Mutating a minibinder against a Streptococcus copper chaperone

The starting design was a 78-residue minibinder that sat with its second and third helices against a copper chaperone from Streptococcus. All structures and outcomes described here were computed, and none was tested experimentally.

Target sequence: MEKTYHIDGLKCQGCADNVTKRFSELKKVNDVKVDLDKKEVRITGNPSKWSLKRALKGTNYELGAEI

Starting binder: SSSRELMRRAKRFRRMVKRLLKKGKLPREEAEELINMLEDMIDELQEIIRRGGELPAELAEEIEEFLDEVERIIRRAQ

This is the structural model for those sequences.
């Protein structure tokens, strides 16, 4: 399953790398592709919105709407 | 509420949401996302119980708020 989300707070490649690392650590995530220009993340797997939001806890990034 | 109590609530609600999905009383995409969220929540609670650690108060509050929302969804759909 593949879903794309908007992500607030993505300003640089370092932010994109951080999001990629955090989401890739989730067991239900198979692949993560961040598009910095669109401020979007494409996730392959079946993580819940709960786990995605938990993975961003403590950061300035915020999971937005599914596109 | 304790980790075990919250986990029991989440498991009960997962069963109820699955039943509503089967009966066509809840849109499929919504039911599947709720089930997926409940499963991730149960997994996190199981890990806390396995470690014997305390349930952080912030996490307990977040879980309780979510479970209260799921309960409202279930009651409206029944």

The binder's Met37, Met41, Leu59 and Ile63 gathered around the target's Trp50. On helix 2, Asn36 and Asp40 hydrogen bonded to the target loop carrying Asn46 and Ser48, while Glu39 and Asp40 paired with target Lys28. Binder Glu44, Glu58 and Glu62 formed salt bridges with a basic patch made of target Arg54 and Lys57. Each trial mutated the baseline, meaning the best binder so far, and was compared with it.

Trial 1 put aspartate in place of Glu39 and glycine in place of Leu59. Following these mutations, the complex showed impaired predicted binding. The shorter acid lost its salt bridge to target Lys28, and glycine gave up leucine's packing against target Trp50 and Arg54. Binder Glu58 also lost its pairing with target Lys57.

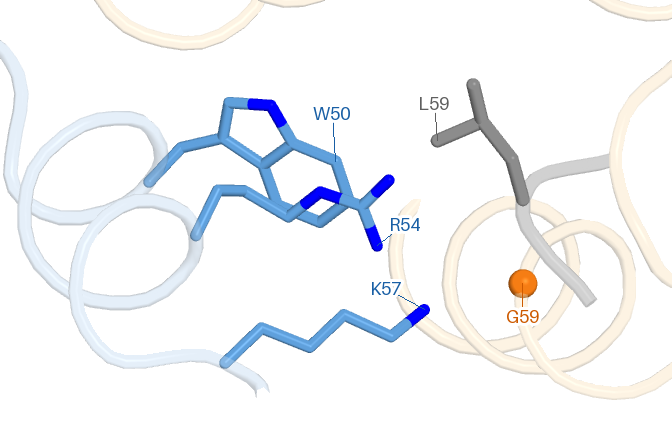
Glycine in place of Leu59 near target Trp50, Arg54 and Lys57, with the old residue gray, the new one orange and the target's residues blue. Only one of the repeated predictions is pictured each time, with dashes for its possible hydrogen bonds; the text counts only contacts that most of the models share.

Trial 2 tried glutamine in place of both Asn36 and Met41, and predicted binding went sharply downward. Asn36 had hydrogen bonded to target Lys28 and Asn46, and Met41 had rested on target Trp50. The variant could not be placed reliably, so what either glutamine did was unclear.

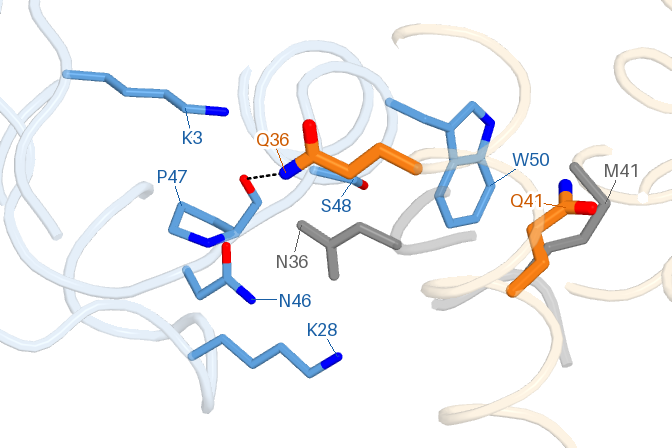
Glutamine in place of Asn36 and Met41, with target Lys28, Asn46 and Trp50.

In trial 3, arginine in place of Leu59 and glutamate in place of Ile63 made predicted binding much weaker. No dependable pose emerged. Both original side chains had lain against target Trp50, and charged groups may have been poor substitutes beside its ring.

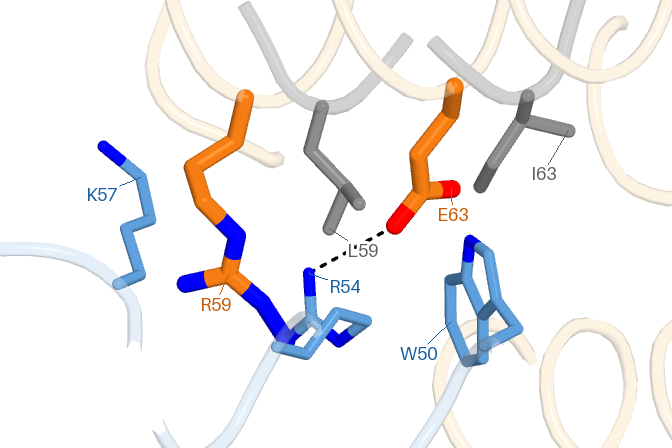
Arginine in place of Leu59 and glutamate in place of Ile63, near target Trp50 and Arg54.

Trial 4 combined glutamine in place of Glu29, tyrosine in place of Glu33 and asparagine in place of Asp43. The modelled complex showed severely impaired binding, with an uncertain pose. The old contacts did not explain this, since only Glu33 even grazed the target. Removing negative charge near a basic surface was one possible cause.

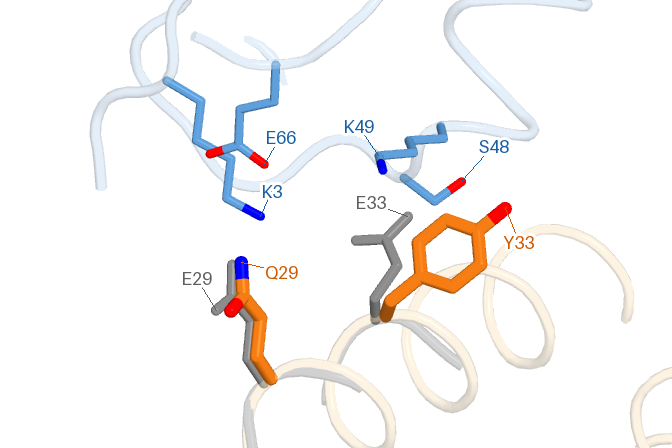
Tyrosine in place of Glu33 and glutamine in place of Glu29, overlaid on the earlier pose with target Lys3 and Lys49.

For trial 5, with methionine in place of Asn36 and arginine in place of Met37, the predicted direction was steeply downward. The binder had no convincing placement. Methionine could not reproduce asparagine's hydrogen bonds, and arginine may have brought unwelcome positive charge toward target Lys49.

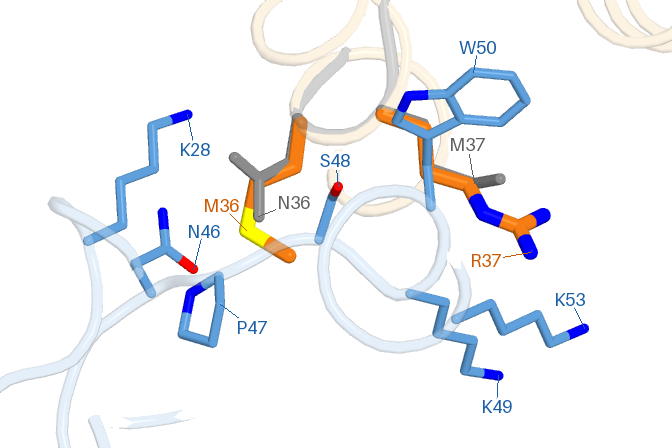
Methionine in place of Asn36 and arginine in place of Met37, overlaid on the earlier pose with target Asn46, Lys49 and Trp50.

In trial 6, glutamine in place of Leu59 and tyrosine in place of Ile63 made computed binding far weaker and left the pose unresolved. Neither mutation added charge, so polarity or bulk may have been enough to upset the packing of helix 3 on target Trp50.

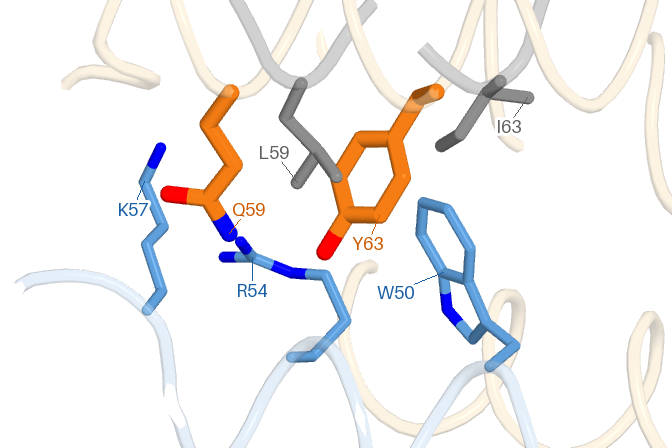
Glutamine in place of Leu59 and tyrosine in place of Ile63, near target Trp50 and Arg54.

Following trial 7's valine in place of Asp40 and tryptophan in place of Glu44, predicted binding was greatly impaired, with no trustworthy pose. Asp40 had engaged target Lys28, Ser48 and Ser51, while Glu44 had hydrogen bonded to target Trp50 and paired with Arg54. Hydrophobic replacements probably could not sustain that polar network.

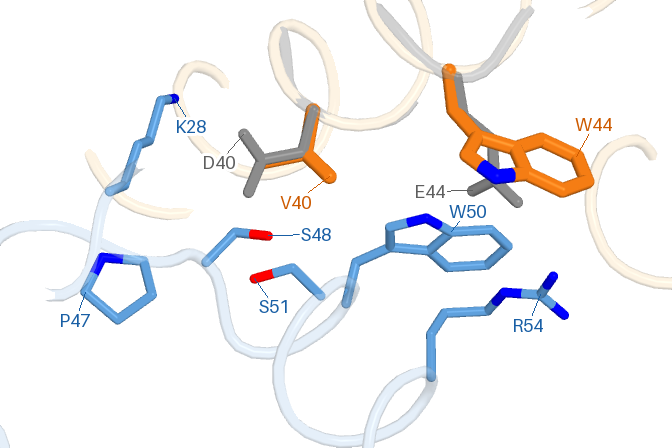
Valine in place of Asp40 and tryptophan in place of Glu44, overlaid on the earlier pose with target Lys28, Ser48 and Arg54.

Trial 8 used tyrosine in place of Glu39, alanine in place of Asp40 and proline in place of Glu44. Predicted binding fell steeply, and the docking was uncertain. The mutations removed acids that had paired with target Lys28 and Arg54. Proline, which lacks a backbone amide hydrogen, may also have distorted helix 2.

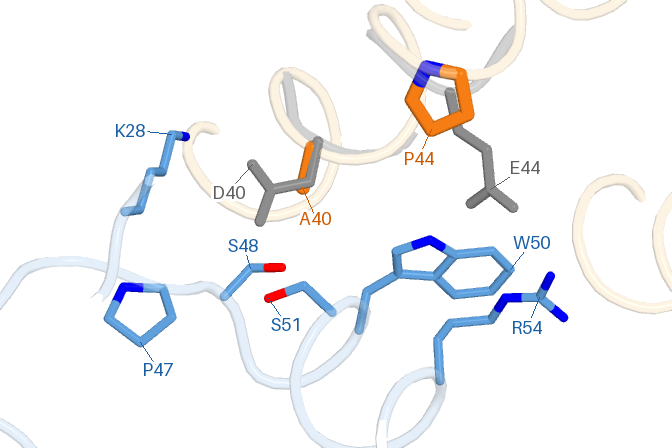
Alanine in place of Asp40 and proline in place of Glu44, overlaid on the earlier pose with target Lys28, Ser48 and Arg54.

In trial 9, isoleucine in place of Glu33 and methionine in place of Asn36 made modelled binding much weaker, without a reliable pose. Glu33 had only brushed the target, so losing Asn36's hydrogen bonds seemed the likelier cause, though the lost charge could also have mattered.

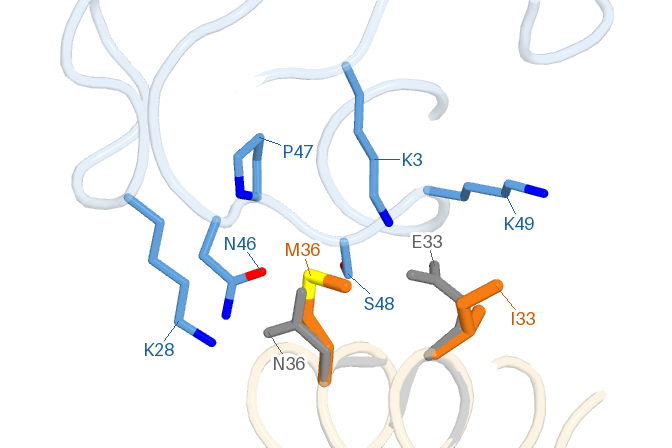
Isoleucine in place of Glu33 and methionine in place of Asn36, overlaid on the earlier pose with target Lys28, Asn46 and Lys49.

Trial 10 put alanine in place of Glu29 and methionine in place of Asn36. The complex showed badly impaired predicted binding and no settled arrangement. Glu29 had made no lasting target contact, which cast more suspicion on Met36, common to trials 5, 9 and 10 but never tested alone.

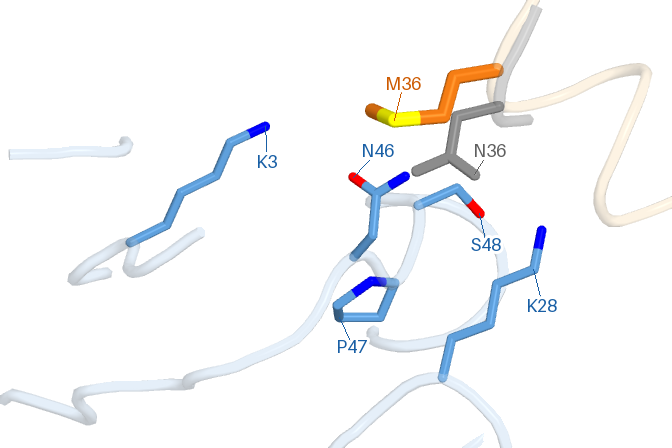
Methionine in place of Asn36, near target Lys28, Asn46 and Ser48.

Trial 11 brought threonine in place of Glu33, arginine in place of Met37 and tyrosine in place of Asp40. Predicted binding dropped sharply, and the pose was doubtful. A bulky ring probably fitted poorly where aspartate had bonded to target Ser48 and Ser51, and together the mutations made helix 2 less complementary to the target's lysines.

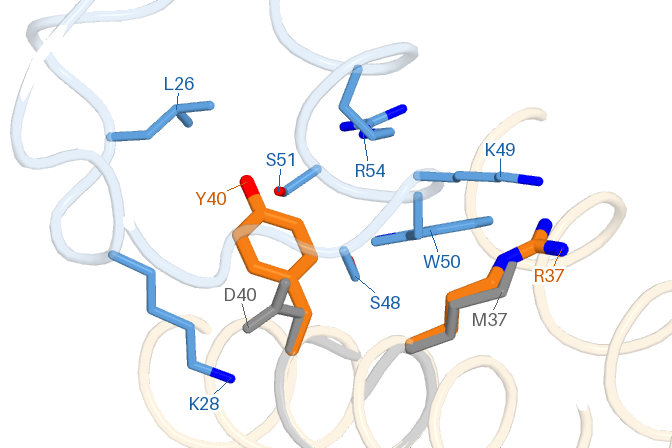
Tyrosine in place of Asp40 and arginine in place of Met37, overlaid on the earlier pose with target Lys28, Ser48 and Trp50.

In trial 12, aspartate in place of Glu33 and leucine in place of Asp43 made predicted binding weaker. Asp33 only skimmed target Lys3, and position 43 had no steady target partner before or after, so local contacts explained little. Farther away, binder Glu62 stopped packing against target Trp50.

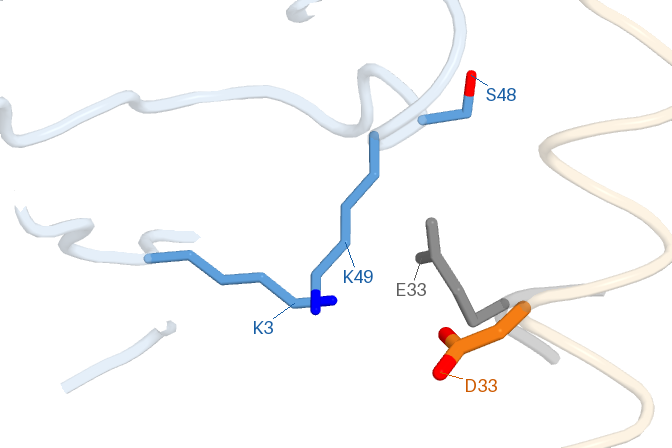
Aspartate in place of Glu33, near target Lys3, Ser48 and Lys49.

Following glutamine in place of Asn36 and isoleucine in place of Met37 in trial 13, computed binding was impaired. Gln36 still hydrogen bonded to target Asn46 and reached the Pro47 backbone, but lost Lys28. Ile37 kept contact with target Trp50 but not Ser48. Elsewhere, binder Asp40 gained packing on Trp50 and Glu58 paired with target Arg54, while binder Glu44 lost its hydrogen bond to Trp50 and Ile63 its packing there. The gains apparently did not cover the losses.

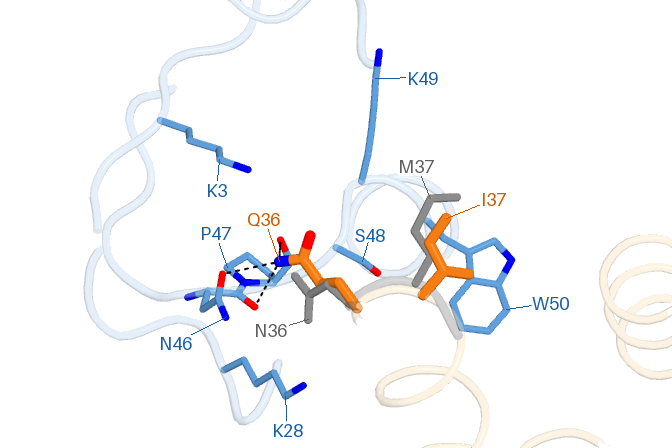
Glutamine in place of Asn36 and isoleucine in place of Met37, with target Asn46, Pro47 and Trp50.

Trial 14 tried leucine in place of Asp40, tryptophan in place of Glu58 and phenylalanine in place of Ile63. Predicted binding went far downward, and the binder adopted a different pose. Leu40 now lay against target Lys53, Trp58 against target Lys28, Pro47 and Ser48, and Phe63 against target Trp50. This new packing seemed a poor exchange for the polar contacts of Asp40 and Glu58.

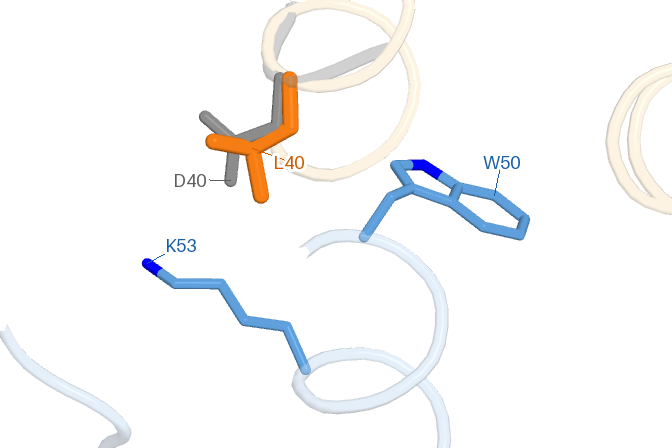
Leucine in place of Asp40 near target Trp50 and Lys53, with the old binder overlaid on the new pose.

In trial 15, alanine in place of Ser3, aspartate in place of Met37 and tyrosine in place of Phe66 made predicted binding stronger, and all three entered the baseline. Asp37 stayed against target Trp50 and added hydrogen bonds to the backbone of Lys49 and Trp50. Those residues begin a target helix, where exposed amide groups suit a carboxylate, so this was a plausible source of the gain, though not an isolated one. Ala3 made no steady contact, and Tyr66 just grazed Trp50. Meanwhile, binder Asp40 lost its packing on target Lys28 and its bond to the Ser48 backbone, binder Glu62 came off Trp50, and binder Glu33 drew near the like-charged target Glu66.

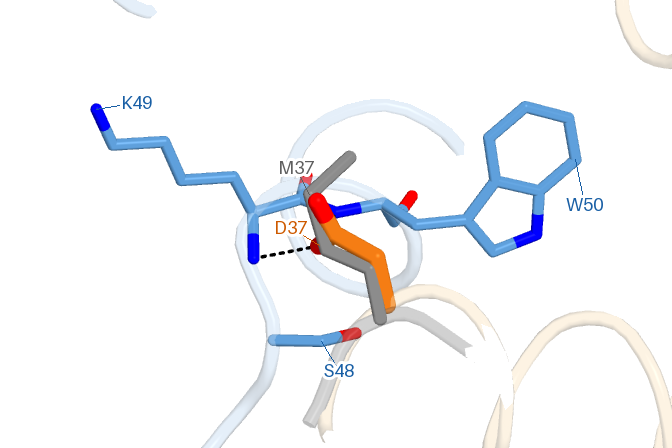
Aspartate in place of Met37, with target Ser48, Lys49 and Trp50.

Trial 16 put histidine in place of Asn36 and aspartate in place of Glu62. The complex showed improved predicted binding, and both were carried forward. His36 gave up the hydrogen bond to target Lys28 but kept the one to the Asn46 backbone, and rested against both Asn46 and Ser48. Asp62 retained the salt bridges to target Arg54 and Lys57 and now packed against them too. A snugger fit at either site may have helped. Binder Asp43 also paired with target Lys28 and Tyr66 settled onto target Trp50, while binder Glu33 moved clear of target Glu66 and Glu44 lost its bonds to target Trp50 and Arg54.

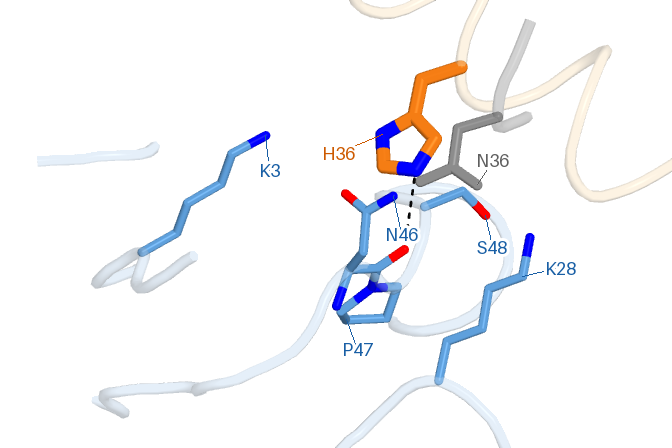
Histidine in place of Asn36, with target Lys28, Asn46 and Ser48.

Trial 17 used aspartate in place of Glu33, glycine in place of His36 and tryptophan in place of Tyr66. The predicted direction was sharply downward. Glycine lost the grip on target Asn46, scarcely reached Ser48 and may have loosened helix 2. Asp33 kept a salt bridge to target Lys49 and added Lys3, but sat near target Glu66. Trp66 still lay on target Trp50, joined by binder Asp40, leaving glycine the leading suspect.

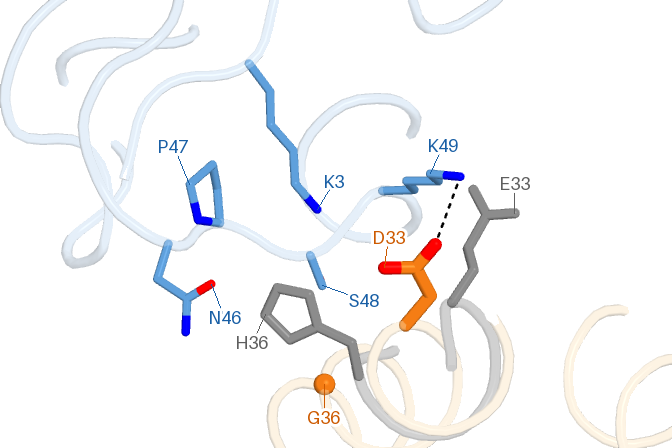
Glycine in place of His36 and aspartate in place of Glu33, with target Lys3, Asn46 and Lys49.

In trial 18, leucine in place of Asp37 and arginine in place of Met41 made modelled binding far weaker, with no credible pose. Leucine's side chain could not accept hydrogen bonds from the target backbone, and arginine put positive charge near an already basic surface. Either could have been responsible.

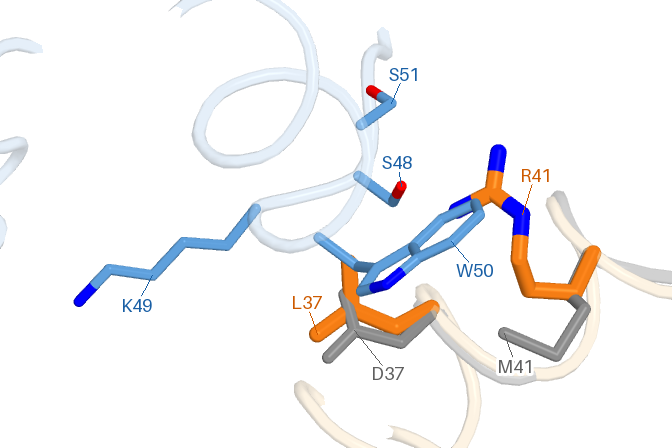
Leucine in place of Asp37 and arginine in place of Met41, overlaid on the earlier pose with target Lys49 and Trp50.

Following glutamine in place of Met41 and asparagine in place of Glu58 in trial 19, predicted binding improved, and both were kept. Gln41 rested on target Trp50 as methionine had. Asn58 lost the salt bridge to target Lys57 and only brushed Arg54, and binder Glu33 lost its bridge to target Lys49, so the contacts did not explain the gain. Gln41 had also been part of the large decline in trial 2, a reminder that a combination's outcome cannot be assigned to each member.

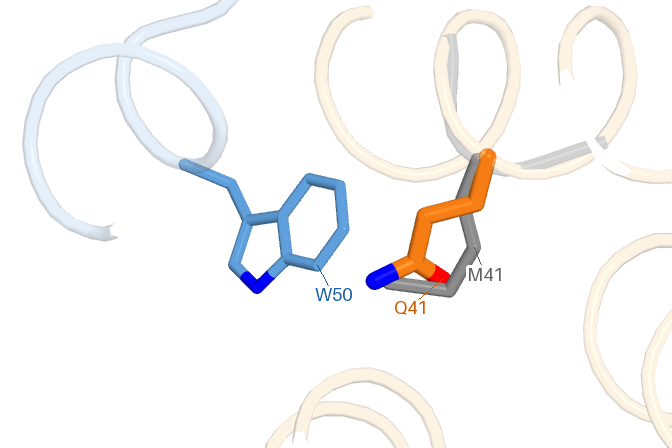
Glutamine in place of Met41, beside target Trp50.

The trial 19 design was the best overall, with predicted binding far better than at the start. It carried Ala3, Asp37 and Tyr66 from trial 15, His36 and Asp62 from trial 16, and Gln41 and Asn58 from trial 19, and its interface was modelled with confidence.

Final binder: SSARELMRRAKRFRRMVKRLLKKGKLPREEAEELIHDLEDQIDELQEIIRRGGELPANLAEDIEEYLDEVERIIRRAQ

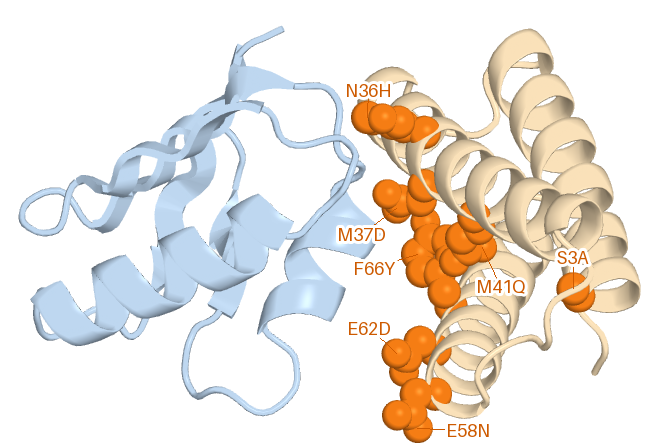
The final complex, with the target pale blue, the binder pale orange and side chains that differ from the start as orange spheres.

The predictions favored a binder that surrounded target Trp50, hydrogen bonded to the neighboring backbone and met the basic residues with acids. On helix 2, that meant histidine or asparagine at 36 for target Asn46, aspartate at 37 for the backbone of target Lys49 and Trp50, and aspartate at 40 for target Ser48 and Lys28, supported by Asp43. Uncharged side chains at binder positions 41, 63 and 66 (glutamine, isoleucine and tyrosine in the best design) covered Trp50. Binder Leu59 lay against target Arg54, and an acid at 62 paired with both Arg54 and Lys57, whereas the salt bridges from binder positions 44 and 58 appeared dispensable.

The predictions disfavored variants with methionine or glycine at 36, hydrophobic or aromatic residues at 40, arginine at 37, 41 or 59, or replacements for Leu59 and Ile63. Because every trial changed several residues, these preferences were inferred from combinations, and none was established for a single mutation.